Side-chain edits in a minibinder for a bacterial DUF4902 protein

The target was a bacterial protein containing a DUF4902 domain. Its site consisted of an N-terminal strand, a neighboring helix and nearby loops.

Target sequence: MEFFAIADIQTTPEQLQQLSVDKLNEYCADIEKVLHVEHENSSSIYCIWGEFTVHRQLINGGVRFSMPTCPNAFVWTITTGFDPAPEKVVIHGTINRTDHDADFIESIALFLDAWKAGLKRHFVDAG

Starting binder, 68 residues: RKAFPFEWRGRTIIFDAENIREVEEFLQYLVHQEGMTEEEAEDVLRQARETGQEELARAVEEVIRRLR

The two are predicted to dock like this:
Amino acid sequence: MEFFAIADIQTTPEQLQQLSVDKLNEYCADIEKVLHVEHENSSSIYCIWGEFTVHRQLINGGVRFSMPTCPNAFVWTITTGFDPAPEKVVIHGTINRTDHDADFIESIALFLDAWKAGLKRHFVDAG
Amino acid sequence: RKAFPFEWRGRTIIFDAENIREVEEFLQYLVHQEGMTEEEAEDVLRQARETGQEELARAVEEVIRRLR
Repeated sequence: MEFFAIADIQTTPEQLQQLSVDKLNEYCADIEKVLHVEHENSSSIYCIWGEFTVHRQLINGGVRFSMPTCPNAFVWTITTGFDPAPEKVVIHGTINRTDHDADFIESIALFLDAWKAGLKRHFVDAG
Repeated sequence: RKAFPFEWRGRTIIFDAENIREVEEFLQYLVHQEGMTEEEAEDVLRQARETGQEELARAVEEVIRRLR
């Protein structure tokens, strides 16, 4: 099951690749706090679904975050520079299941919208 | 928020049927990055119509028109 949010955010693949695991609660309001940072590509967070480990990977166009401790294998990517709208930021979320209740589906969609809002603040304020 | 799930190439994709511009941008992204064909976009249109999502169906029709 897959989810998308598309944002008008002026940024670059390199700037998206600088998004860090120690600031996840600054990028997304549904992440309450970062509990601890294991290293630059791994932290533990408390969010709307509880406590999770988050892994970070650099990808073409930006960054990938994954929850290896999530039973639904939640992954989300944040990328830019791709046709037809290379100026847009695409947030793409996936879970490995297709049979979920409507409240859970809604919570994932809202989580991506919270990322969209947090990234908009982050890059606008950084200017 | 109105969630619209559609089936495409064995994938279930959820988007916000109330954000028409985002739906259009996302479908154009699928065409360019994933190779969604005109026939596949027509199937998405059919799915949108079956659920009564009229504004979504118009957005999908607009994307299809741009492919032609």

Every structure and outcome here came from a model's prediction, and none was measured at the bench.

The binder's second strand paired with the target's N-terminal strand, while its first helix lay across target Phe4, Ile6 and Val90. Each mutant was made from the best binder so far, called the parent, and compared with it.

Glu25→Arg made the design far less likely to bind, by the model. In the binder's first helix, the glutamate had rested on target Ile6 and formed a salt bridge with target Lys88, despite the like charge of target Asp8 nearby. The mutant could not be placed reliably, perhaps because arginine brought a positive charge toward that lysine.

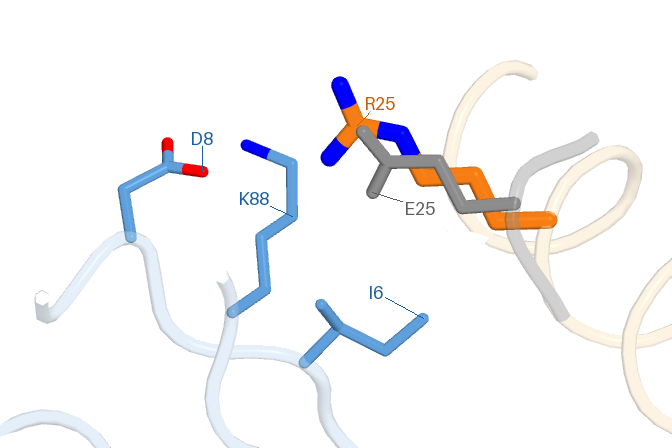
Glu25→Arg, with the old side chain in gray, the new one in orange, and target Ile6, Asp8 and Lys88 in blue. Only one of the repeated predictions is pictured each time, with dashes for its possible hydrogen bonds; the text counts only contacts that most of the models share.

Arg11→His, in the binder's second strand, was computed to be strongly unfavorable. Arginine had lain against target Glu2 and paired with its charge, whereas the mutant had no dependable binding position. Histidine is shorter and mostly neutral, so it probably could not maintain the salt bridge.

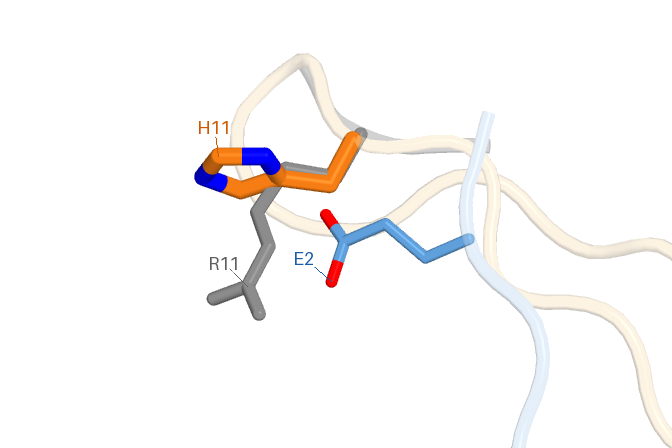
Arg11→His beside target Glu2, with the mutant overlaid on the parent's pose.

Arg1→His with Glu22→Arg was far inferior by the score. Binder Arg1, in a loop, had formed a salt bridge with target Asp113. Binder Glu22, in the first helix, had formed one with target Lys116 and hydrogen-bonded to the backbone of target Ile6. The mutant's placement was uncertain, and neither edit could be blamed alone.

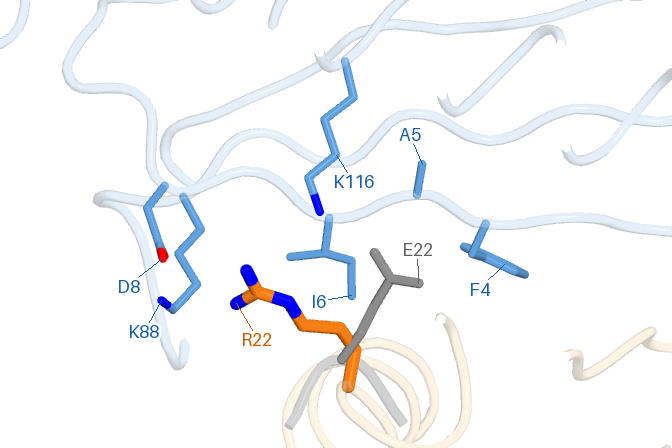
Glu22→Arg among target Phe4, Ala5, Ile6, Asp8, Lys88 and Lys116.

Asp16→Leu, in the second strand, gave a much better predicted binder. Aspartate had made no consistent target contact. Leucine nestled against target Phe3, Ala109 and Leu112, and the backbones of binder Leu16 and Ile14 both gained hydrogen bonds to target Phe4. Binder Glu18 also gained a salt bridge to target Lys116, though binder Glu22 lost its hydrogen bond to target Ile6. Burying a charge is costly, so a nonpolar side chain probably suited this greasy patch and let the strands pair further. This mutant became the parent.

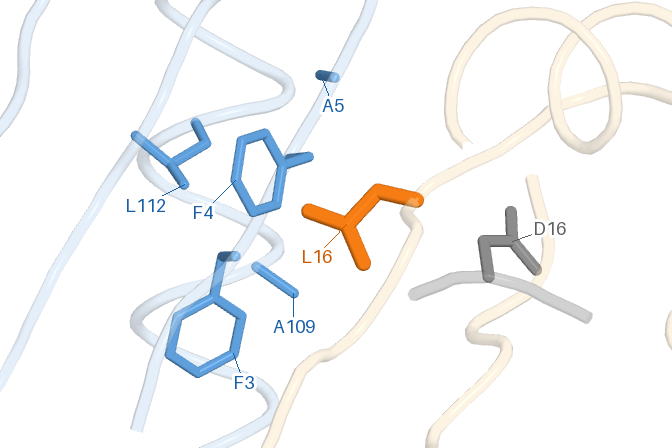
Asp16→Leu with target Phe3, Phe4, Ala5, Ala109 and Leu112.

Arg11→Tyr and Thr12→Tyr together made binding much less likely, by the model. Binder Tyr12 kept threonine's contact with target Met1 and its backbone hydrogen bond to target Glu2. Binder Tyr11 touched that glutamate but offered no salt bridge. As with histidine, the missing charge was a plausible cause, although the two strand edits were not separated.

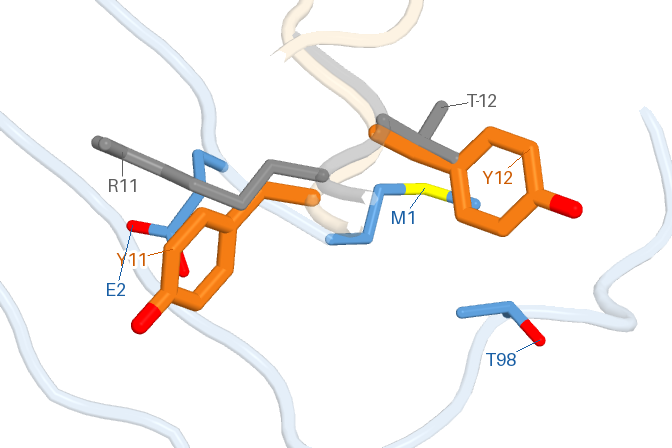
Arg11→Tyr and Thr12→Tyr near target Met1, Glu2 and Thr98.

Gln28→Met with Tyr29→Trp, both in the first helix, came out about level by the score. Either residue at position 28 only grazed target Pro84. Tryptophan kept tyrosine's contact with target Val90 and also reached target Phe4 and Pro84, but the wider footprint brought no evident benefit, and the parent was kept.

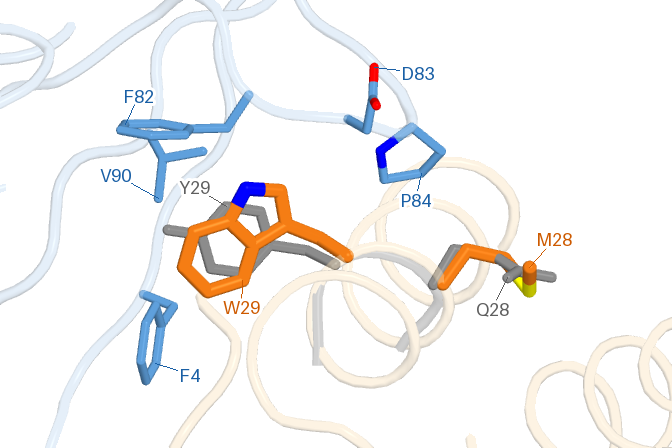
Gln28→Met and Tyr29→Trp with target Phe4, Phe82, Asp83, Pro84 and Val90.

Glu22→Lys with Gln28→Met was computed to be roughly neutral. Binder position 22 traded its salt bridge with target Lys116 for one with target Asp8, while approaching the like charge of target Lys88. Methionine again only brushed target Pro84. One charge pair may have compensated for the other, and neither edit was retained.

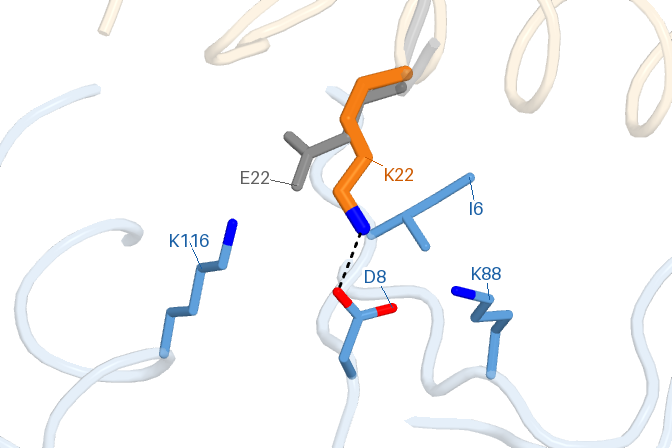
Glu22→Lys among target Ile6, Asp8, Lys88 and Lys116.

Phe15→Leu left the design about as likely to bind, by the model. Both side chains at this strand position leaned on target Phe4, suggesting that the contact did not require an aromatic ring. The parent stayed unchanged.

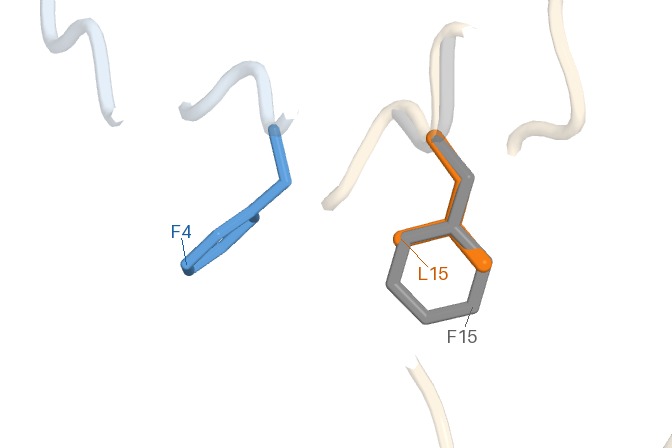
Phe15→Leu beside target Phe4.

Combining Phe15→Leu with Leu16→Trp produced a much poorer predicted binder. Tryptophan preserved the backbone hydrogen bond to target Phe4 and the contact with target Ala109, but left target Phe3 and Leu112 and touched target Asp113 instead. Binder Arg1 also lost a salt bridge to target Glu106. Since Phe15→Leu alone had been neutral, tryptophan was the likely cause, its ring presumably too large for leucine's niche.

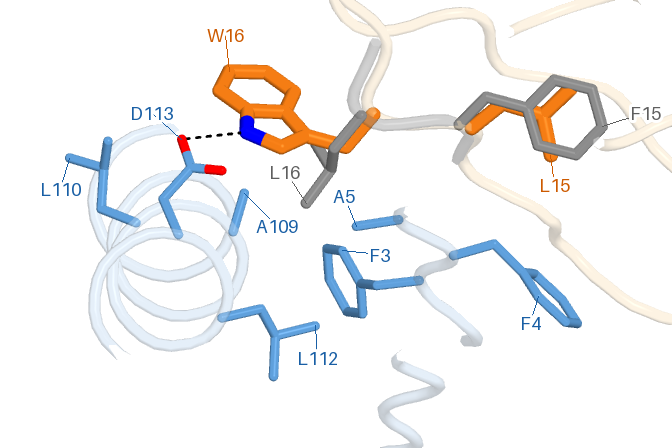
Phe15→Leu and Leu16→Trp with target Phe3, Phe4, Ala109, Leu112 and Asp113.

His32→Trp, late in the first helix, made little difference to the score and was not kept. Both rings lay against Asp83 and Pro84 in a target loop, so the extra bulk found no new partner.

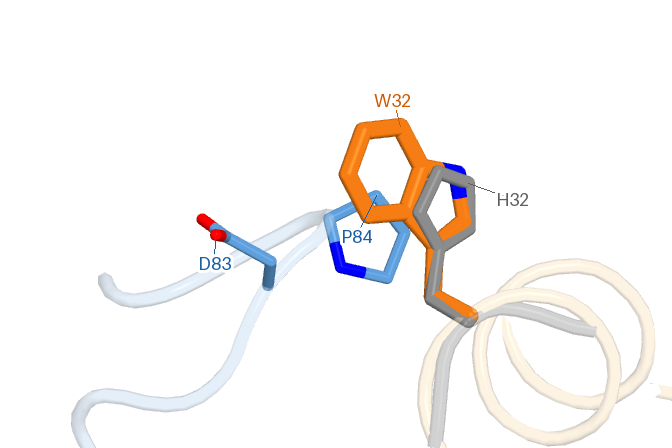
His32→Trp beside target Asp83 and Pro84.

Leu16→Ala was computed to be highly unfavorable. The backbone hydrogen bond to target Phe4 survived, but the contacts with target Phe3, Ala109 and Leu112 disappeared, as did the salt bridge from binder Arg1 to target Glu106. New contacts from binder Phe15 to target Ala5 and Ile6 did not compensate. Leucine's value therefore seemed to lie in filling the patch, beyond simply removing aspartate's charge.

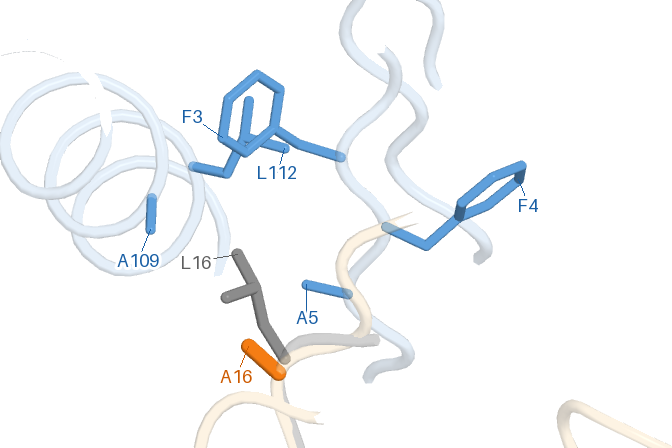
Leu16→Ala with target Phe3, Phe4, Ala5, Ala109 and Leu112.

Val23→Ile with Phe26→Leu, both in the first helix, was superior by the score. Position 23 made no lasting target contact before or after, and leucine touched target Phe4, Ala5 and Ile6 just as phenylalanine had. Elsewhere, binder Leu30 now reached target Phe4, and binder Ile13 reached target Glu2. The smaller side chain at position 26 may have helped the helix settle, but neither edit was tested alone. Both were carried into the new parent.

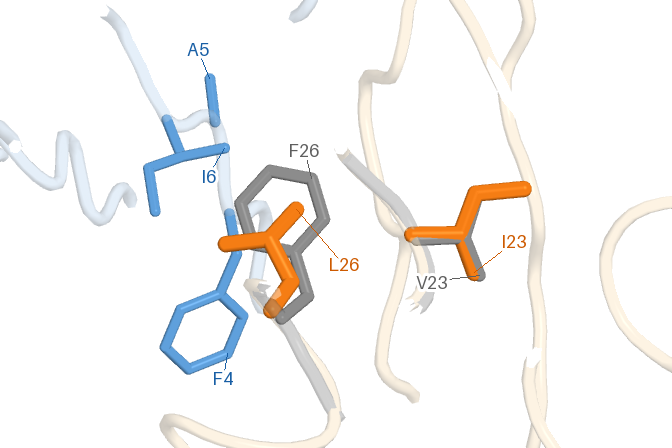
Val23→Ile and Phe26→Leu with target Phe4, Ala5 and Ile6.

His32→Glu gave a comparable predicted binder and was set aside. Glutamate met target Asp83 and Pro84 as histidine and tryptophan had, suggesting a position tolerant of both size and charge.

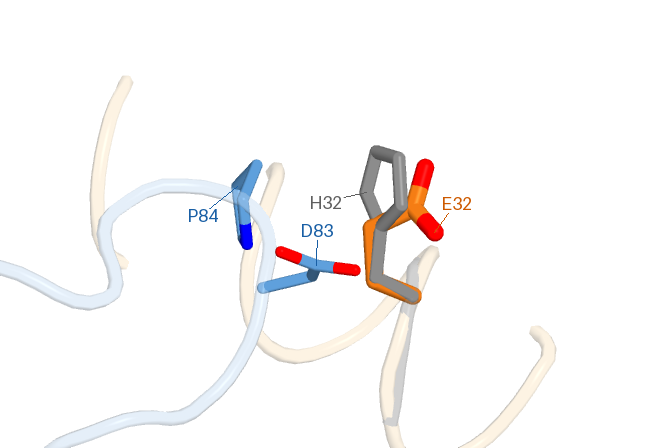
His32→Glu beside target Asp83 and Pro84.

Glu25→Ile was about even with the parent by the score. Isoleucine stayed on target Ile6 but gave up the salt bridge to target Lys88, and binder Glu22 lost its own to target Lys116. Those pairs appeared dispensable here, so arginine's earlier trouble at position 25 may have reflected its positive charge, though it was tested in a different parent. Glutamate was retained.

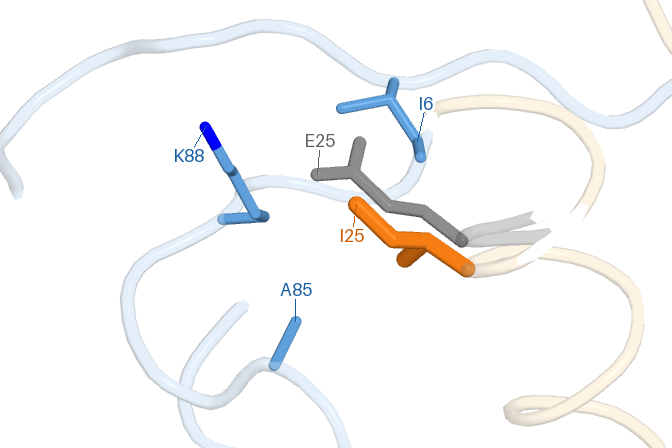
Glu25→Ile with target Ile6, Ala85 and Lys88.

Ile13→Val, in the second strand, was computed to be essentially neutral and was not adopted. The shorter side chain held on to target Phe4 but no longer touched target Glu2, against which binder Arg11 now rested.

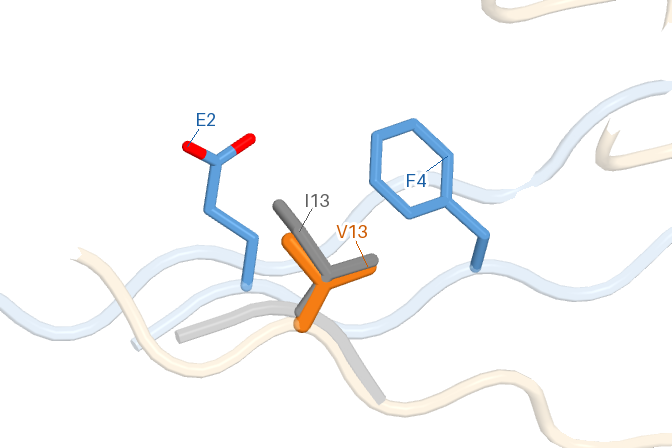
Ile13→Val beside target Glu2 and Phe4.

With Leu26→Trp, the design was far less likely to bind, by the model. Tryptophan kept leucine's contacts with target Phe4, Ala5 and Ile6 and added target Val90. However, binder Ile13, Gln28 and Leu30 lost touch with target Glu2, Pro84 and Phe4, respectively. The bulky ring may have propped its neighbors away from the surface.

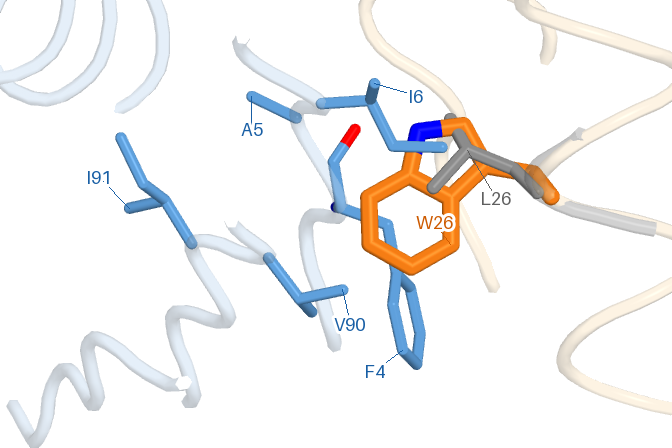
Leu26→Trp with target Phe4, Ala5, Ile6, Val90 and Ile91.

The best design of the series carried Asp16→Leu, Val23→Ile and Phe26→Leu. It was a far better predicted binder than the start, with a confidently modelled interface.

Final sequence: RKAFPFEWRGRTIIFLAENIREIEELLQYLVHQEGMTEEEAEDVLRQARETGQEELARAVEEVIRRLR

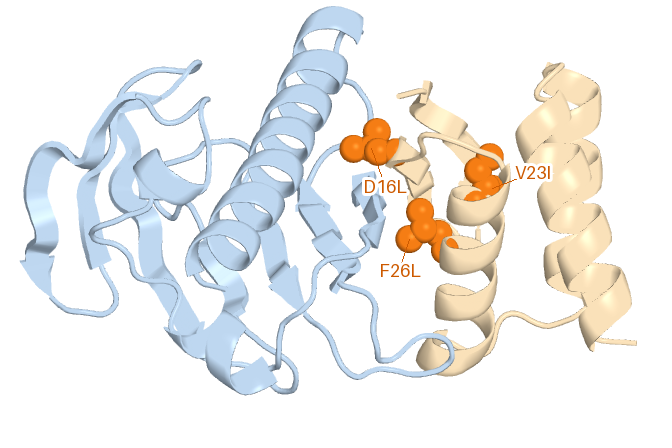
The final complex, with the target in pale blue, the binder in pale orange and the side chains that differ from the start as orange spheres.

Overall, the predictions favored a binder strand whose positions 12, 14 and 16 paired with the backbone of target Glu2 and Phe4. That strand did best with a medium-sized hydrophobic residue, leucine, at position 16 against target Phe3, Ala109 and Leu112, and with arginine at position 11 opposite target Glu2. On the binder's helix, the predictions favored Leu26 over target Phe4, Ala5 and Ile6, accompanied by binder Ile23.

Binder positions 13, 15, 28, 29 and 32 tolerated the replacements tried, provided the key residues stayed in place. The choices to avoid, by the model, were aspartate, alanine or tryptophan at binder position 16, tryptophan at 26, arginine at 25, the pairing of His1 with Arg22, and giving up the positive charge at 11.